The target is a recombinase family protein from Erythrobacteraceae, possibly a single domain of it. The site spans a helical stretch, the loop leading into it, and neighbouring strands and loop residues. The binder is an antibody Fv. All structures here are models, and every effect on binding is an estimate that no experiment has tested.

Target sequence: MTKAFEYVRCSSNSQSTAASIATQNDAIARAAASCGVHLQRVFADIGPTGSSQSELEHLVKAAESGGVSAIVVANKTRLSRSIAELRRLEERFSAAGIEIIDAEG

Starting Fv: VH: QVQLVESGPALVKPTQTLTLTCSFSGFLLGGLLIGISWIRQPPGKALEWLALIQYKEENLYSSSLKTRLTISKDTSKSQVVLTMTNMDPVDTATYYCARGLFLLSLGIDAFFLWGRGTLVTVSS VL: QPVLTQPPSASGTPGQRVTISCSGSSSIIGSYYISWYQQVPGTAPKLLIYGDNLRYSGVPDRFSGSKSATSASLAISGLQSEDEADYYCAASGGSLGDPAVFGGGTKLTVL

Numbering is sequential along each chain. Binder residues carry VH or VL, and unprefixed residues belong to the target. Initially, CDR-H1 lies across N25, A29, R30 and the strands around V42, CDR-H3 reaches A18, I21, A22 and D26, and VL meets N13, S14 and A18. Each round modifies the best design so far, the incumbent.

Round 1 makes the swaps VH G30->Q/K56->I/L103->I. The glycine backbone hydrogen-bonds to N25, the lysine rests against Q40, and the leucine grazes V42 and A44. With these swaps, the binder is predicted to outbind the starting design, and it becomes the incumbent. VH Q30 only brushes A29 and L39, VH I56 stays on Q40, and VH I103 grazes I46, while VH I34 and VH I108 lose their packing on N25 and I21. These contacts do not explain the gain, and no single swap can be credited.

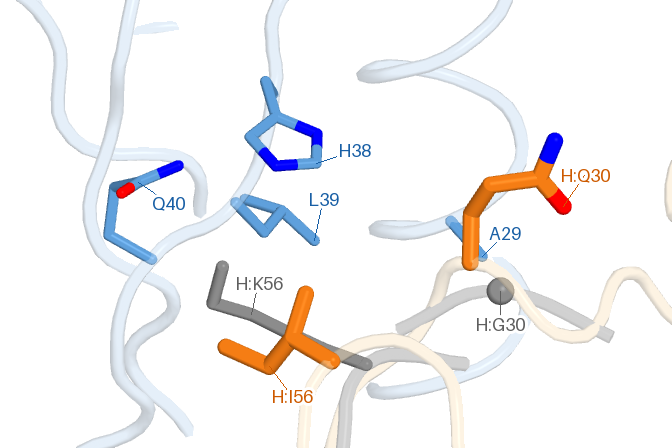
VH K56->I/G30->Q beside A29, H38, L39 and Q40, with old side chains gray, new ones orange and target residues blue. These views use one predicted model apiece and draw its polar contacts as dashes; the text counts only contacts that most of the models share.

Round 2 tests VH L33->W/Y55->N/F112->Y. The leucine contacts V8, N25 and V42, the tyrosine hydrogen-bonds to H38, and the phenylalanine lies on A18. The predicted outcome is a strongly destabilized complex. No reliable binding mode emerges. Tryptophan may be too large for the leucine's niche, although the other swaps could also be responsible.

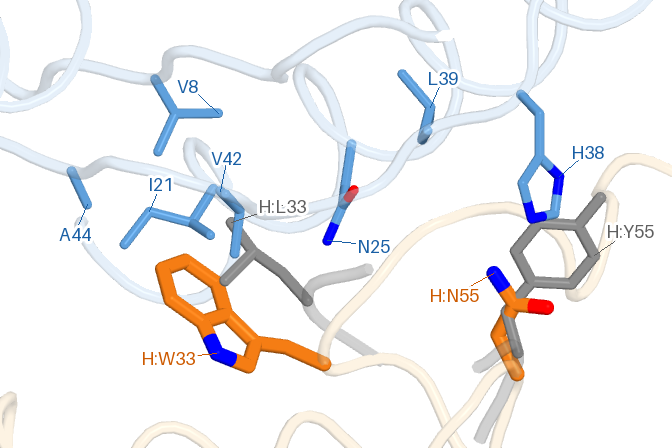
VH L33->W/Y55->N near V8, N25, H38 and V42.

Round 3 introduces VH F27->Y, at a CDR-H1 residue that only grazes D26. Against the target, this variant is predicted to perform far worse than the incumbent. The model cannot place it with confidence. So light a contact hardly explains this, and the added hydroxyl may instead disturb the loop's own packing.

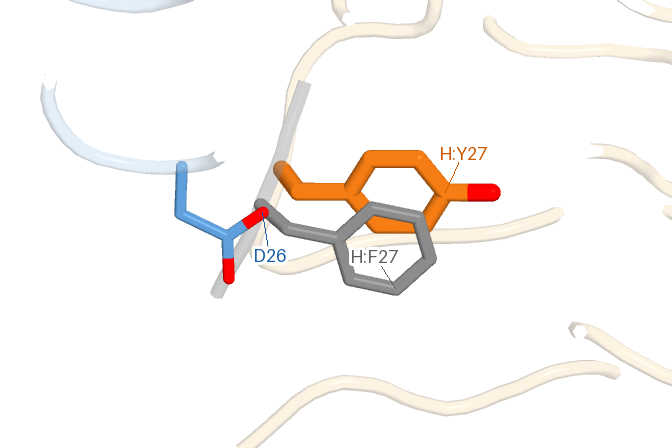
VH F27->Y beside D26.

Round 4 tries VH L32->F. This CDR-H1 leucine nestles against L39, R41 and V42, and its backbone hydrogen-bonds to E6 and N25. With phenylalanine here, predicted affinity falls sharply. The docking becomes uncertain, suggesting that a broad, rigid ring fits poorly where the branched leucine sits.

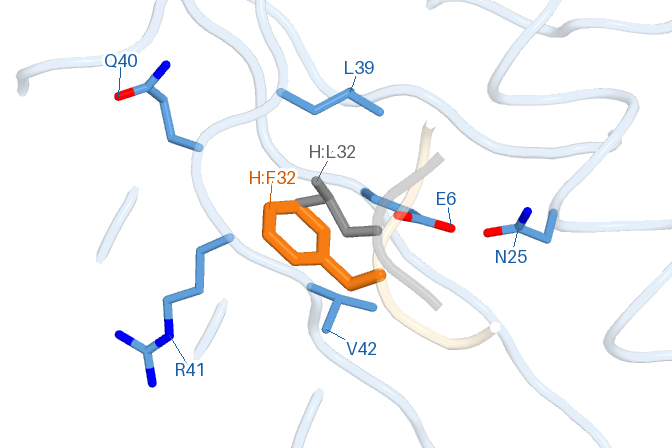
VH L32->F among E6, N25, L39, R41 and V42.

Round 5 makes the swap VH L28->Y, where leucine lies on the helix at A29 and R30. The resulting binder is expected to track the incumbent closely, and the swap is not kept. Tyrosine preserves these contacts and extends to A33. This part of the helix apparently has room for a ring but offers little reward for it.

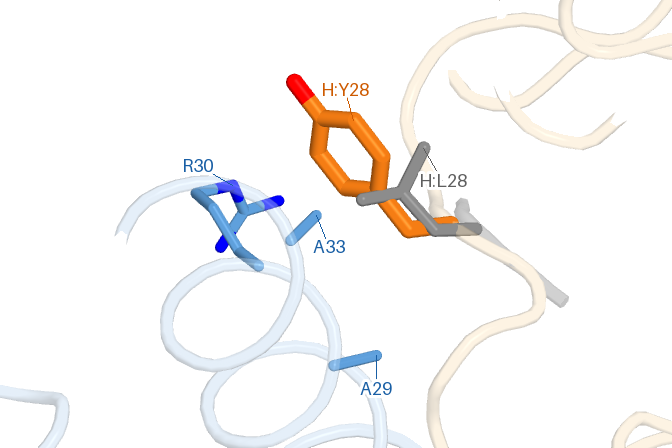
VH L28->Y against A29, R30 and A33.

Round 6 tests VH L32->S, at the leucine lodged against L39, R41 and V42. The swap is computed to destabilize the complex severely. No dependable pose remains. Serine could in principle make the same backbone hydrogen bonds, so the nonpolar side chain probably helps hold the loop in place.

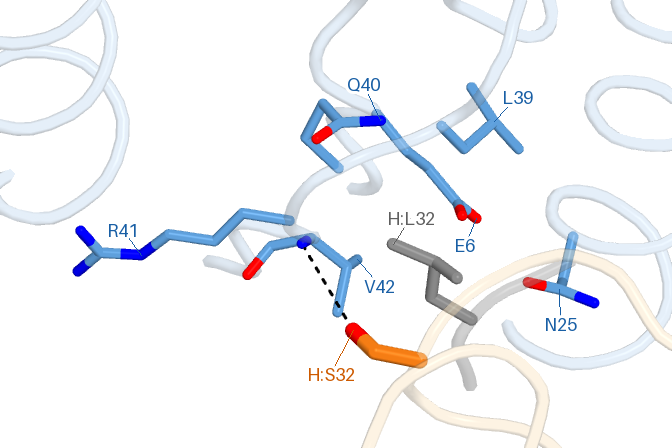
VH L32->S among E6, N25, L39, R41 and V42.

Round 7 combines VH F27->M/L101->F. The phenylalanine skims D26, and the CDR-H3 leucine covers A18, I21 and A22. This variant is predicted to perform far below the incumbent. VH M27 still skims D26, but VH F101 retains only A18. A ring may follow the helix surface less closely than leucine, though the methionine could share the blame.

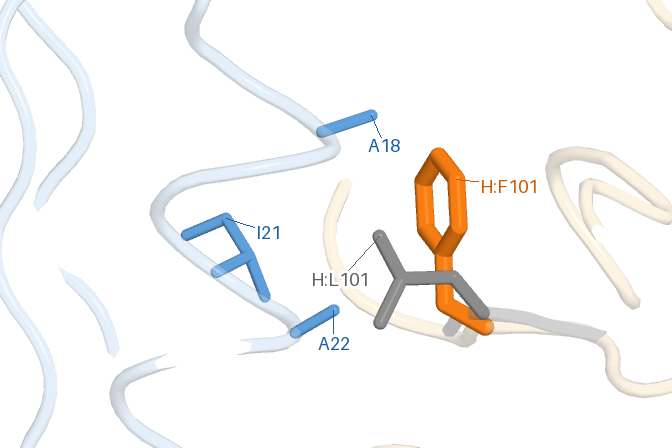
VH L101->F beside A18, I21 and A22.

Round 8 introduces VH I56->V/L104->Y. The isoleucine rests on Q40, and the leucine has no consistent target contact. With both swaps, predicted affinity rises, and the variant becomes the incumbent. VH V56 only brushes H38, L39 and Q40, whereas VH Y104 hydrogen-bonds to N13 and lies against N13 and I46. VH L33 also gains I21, and VL Y50 bonds to the T17 backbone. Tyrosine suits a patch that is part polar and part nonpolar, making it the likelier contributor, but neither swap is tested alone.

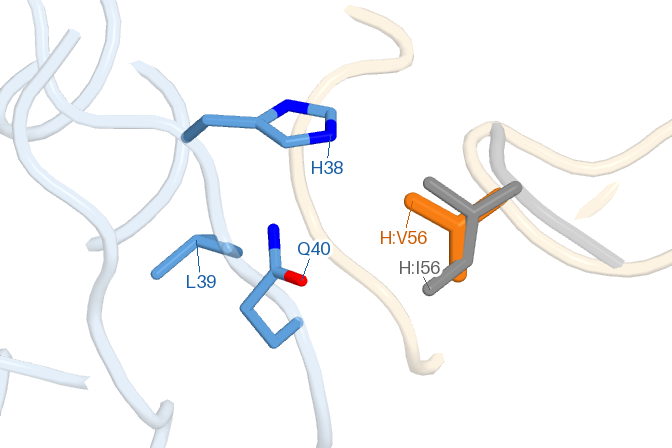
VH I56->V beside H38, L39 and Q40.

Round 9 tries VH F112->E, at a CDR-H3 ring now resting on A22. With glutamate included, the binder is predicted to outbind the incumbent, and the swap is carried forward. VH E112 makes only glancing contact with A22, and VH I103 loses its packing on I46. The ring is evidently dispensable in the model, but the contacts leave the improvement unexplained.

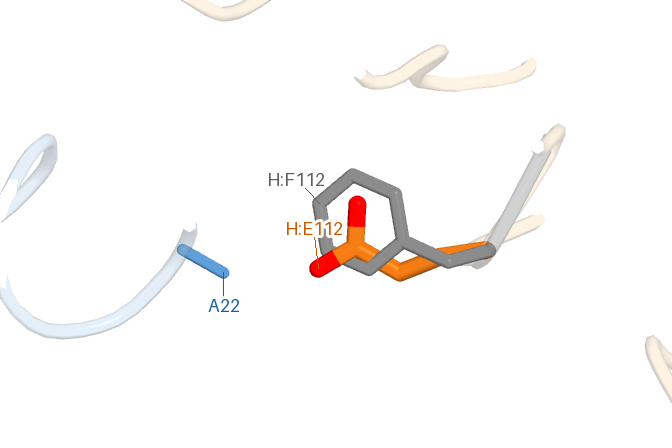
VH F112->E beside A22.

Round 10 tests VH L32->V/I34->S/I103->Y. The leucine sits against L39 through V42, VH I34 grazes N25, and VH I103 lies on A18. The modelled outcome is a much less stable complex. VH V32 keeps the backbone bonds but loses Q40, VH S34 bonds to N25, and VH Y103 meets V42 and A44 and bonds to E55. Meanwhile, VH L33 leaves I21 and VH Y104 leaves N13. The new hydrogen bonds seemingly fail to repay the lost contacts.

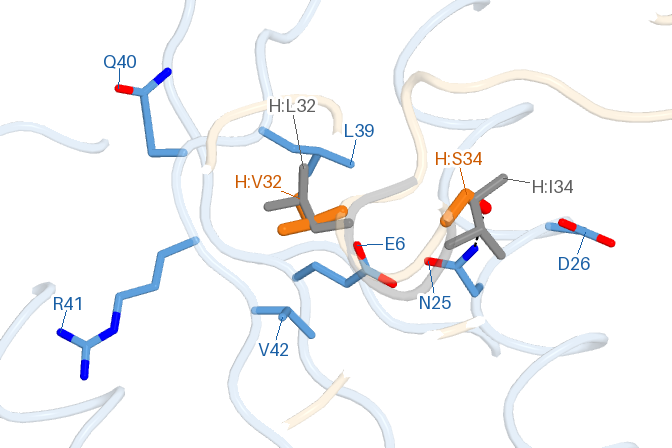
VH L32->V/I34->S near E6, N25 and L39 through V42.

Round 11 makes the swap VH R99->H, at the CDR-H3 arginine that forms a salt bridge with D26. The histidine variant is expected to perform far worse than the incumbent. It yields no trustworthy pose. Histidine is shorter and mostly uncharged at neutral pH, so it probably cannot sustain the bridge.

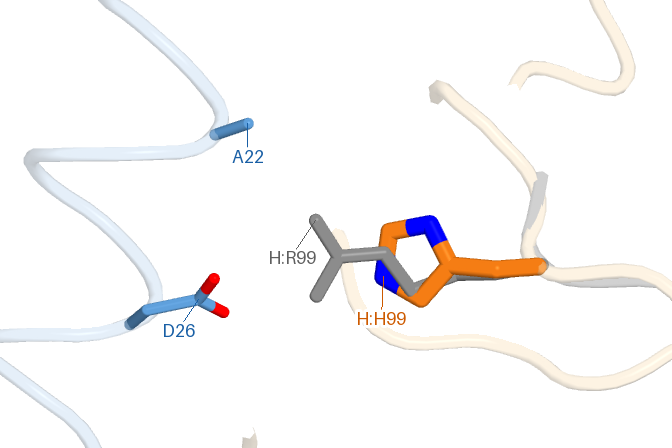
VH R99->H near A22 and D26, with the variant laid onto the earlier design's pose.

Round 12 pairs VH L101->F with VL R55->F. The leucine contacts A18 and A22, and the CDR-L2 arginine lies along Q15 and hydrogen-bonds to it. With these swaps, computed affinity drops steeply. VH F101 again holds only A18, and VL F55 touches Q15 without bonding. VH I103 gains I21, but the bridge from VH R99 to D26 disappears. The lost polar contacts and poorer helix coverage may both contribute.

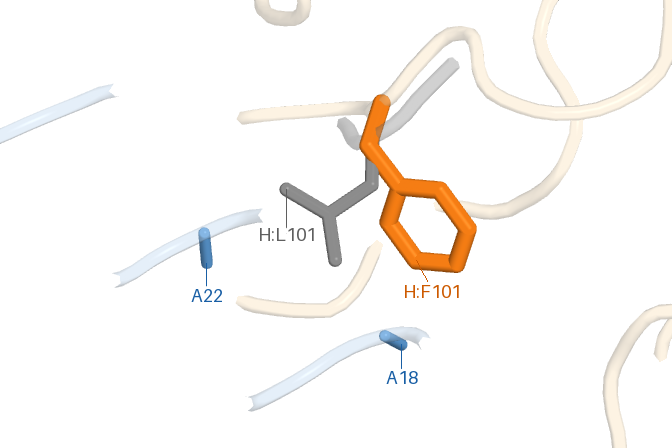
VH L101->F beside A18 and A22.

Round 13 combines VH L32->S/Y55->F/R99->K. These replace the leucine against L39 through V42, a tyrosine brushing H38 and L39, and the arginine paired with D26. A binder carrying them is predicted to fall far short of the incumbent. Its placement is unresolved. The serine alone was enough for that in round 6, so this round cannot show whether lysine can replace arginine.

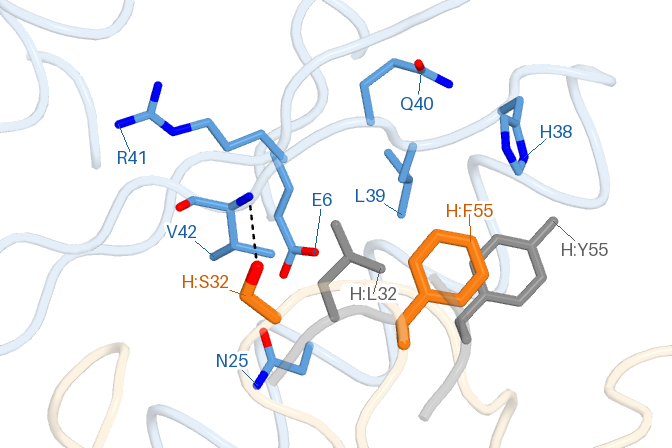
VH L32->S/Y55->F near E6, N25 and H38 through V42.

Round 14 introduces VH L32->N/Y104->V. The leucine contacts L39 through V42, and the tyrosine spans N13 and I46. The pair is predicted to destabilize the complex greatly. No convincing arrangement is found. Asparagine is near leucine in size but polar, and valine cannot supply the tyrosine's hydrogen bond, so either could be costly.

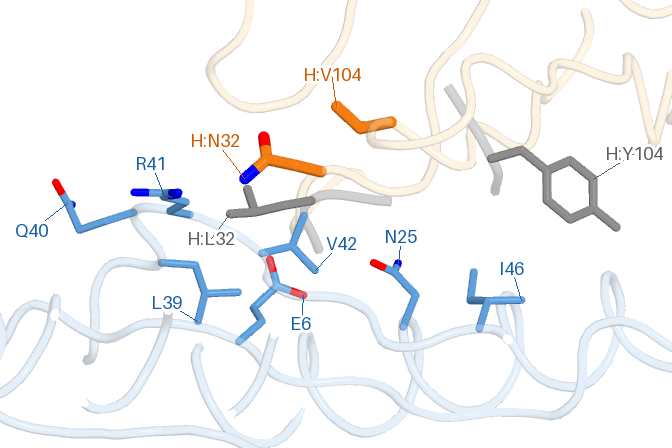
VH L32->N/Y104->V near N25, L39, V42 and I46.

Round 15 tries VL Y50->P. This framework tyrosine lies on A18 and hydrogen-bonds to the backbone of S14, Q15, T17 and A18. The proline variant is predicted to perform worse than the incumbent. It still touches A18, but the hydrogen bonds vanish and VH Y104 loses N13. Proline has no hydroxyl to engage the backbone exposed at the start of the helix, which likely accounts for the decline.

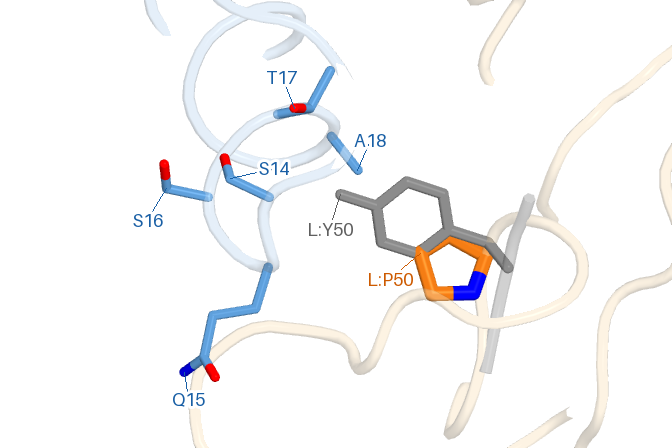
VL Y50->P beside S14 through A18.

Round 16 joins VH I34->L with VL Y50->R/R55->K. The isoleucine grazes N25, the tyrosine engages the backbone between S14 and A18, and the arginine bonds to Q15. With these swaps in place, predicted affinity falls heavily. The model settles on no clear pose. Altering both VL contacts around Q15 is a plausible cause, but the effects cannot be separated.

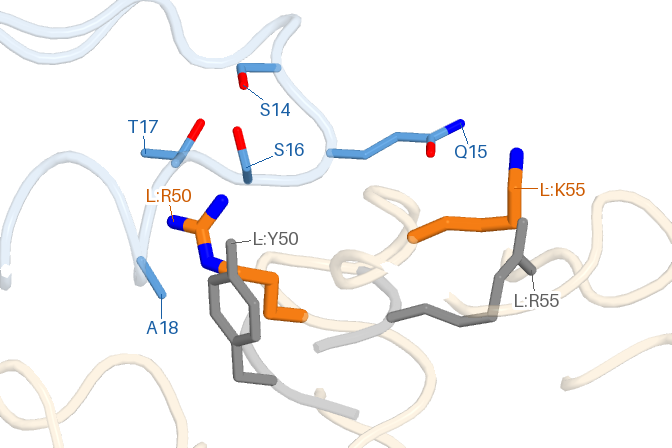
VL Y50->R/R55->K beside S14 through A18.

Round 17 combines VH G31->K/L32->K with VL L54->N. The glycine skims E6, N25, A29 and L39, VH L32 sits against L39 through V42, and VL L54 lies on S14 and Q15. With these included, the binder is expected to underperform the incumbent by a wide margin. It cannot be docked reliably. Long, charged side chains may crowd the close approach of CDR-H1, although the VL swap could also matter.

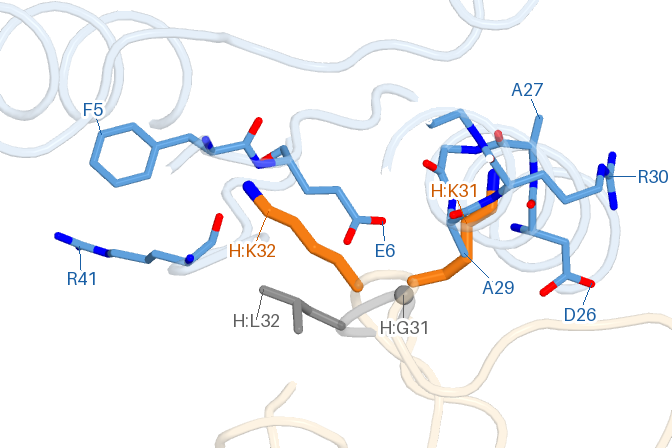
VH L32->K/G31->K near E6, D26, A29 and R41, with the variant laid onto the earlier design's pose.

The best design overall is that of round 9, which differs from the start by VH G30->Q/K56->V/L103->I/L104->Y/F112->E. It is predicted to bind far better than the starting Fv, with a confidently modelled interface.

Final Fv: VH: QVQLVESGPALVKPTQTLTLTCSFSGFLLQGLLIGISWIRQPPGKALEWLALIQYVEENLYSSSLKTRLTISKDTSKSQVVLTMTNMDPVDTATYYCARGLFIYSLGIDAFELWGRGTLVTVSS VL: QPVLTQPPSASGTPGQRVTISCSGSSSIIGSYYISWYQQVPGTAPKLLIYGDNLRYSGVPDRFSGSKSATSASLAISGLQSEDEADYYCAASGGSLGDPAVFGGGTKLTVL

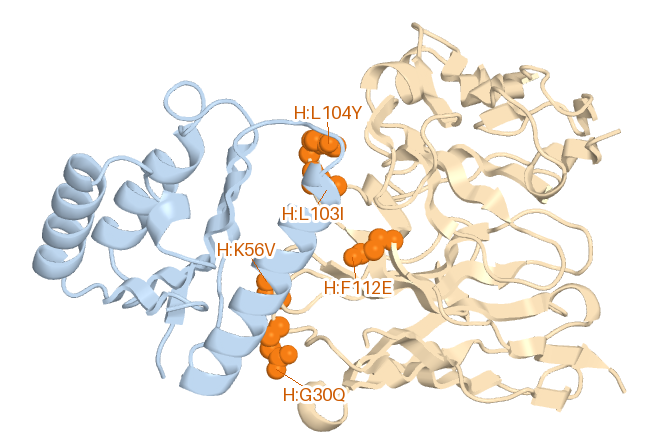
The whole final complex, with the target pale blue, the binder pale orange and side chains that differ from the start as orange spheres.

The predictions favor a binder that sets leucine at VH 32 against L39 through V42, with backbone hydrogen bonds to E6 and N25, and keeps VH L33 on V8, I21, N25 and V42. Along the helix, they favor arginine at VH 99 for D26 and, less certainly, leucine at VH 101 for A18 and A22. The region from N13 to A18 appears to want side chains that both pack and hydrogen-bond: tyrosine at VL 50 and probably tyrosine at VH 104 and arginine at VL 55. There is more freedom at VH 28, which accepts tyrosine, and at VH 112, where glutamate is preferred to phenylalanine. The models argue against tyrosine at VH 27, histidine at VH 99, proline at VL 50 and, most consistently, a larger, smaller or polar replacement for VH L32.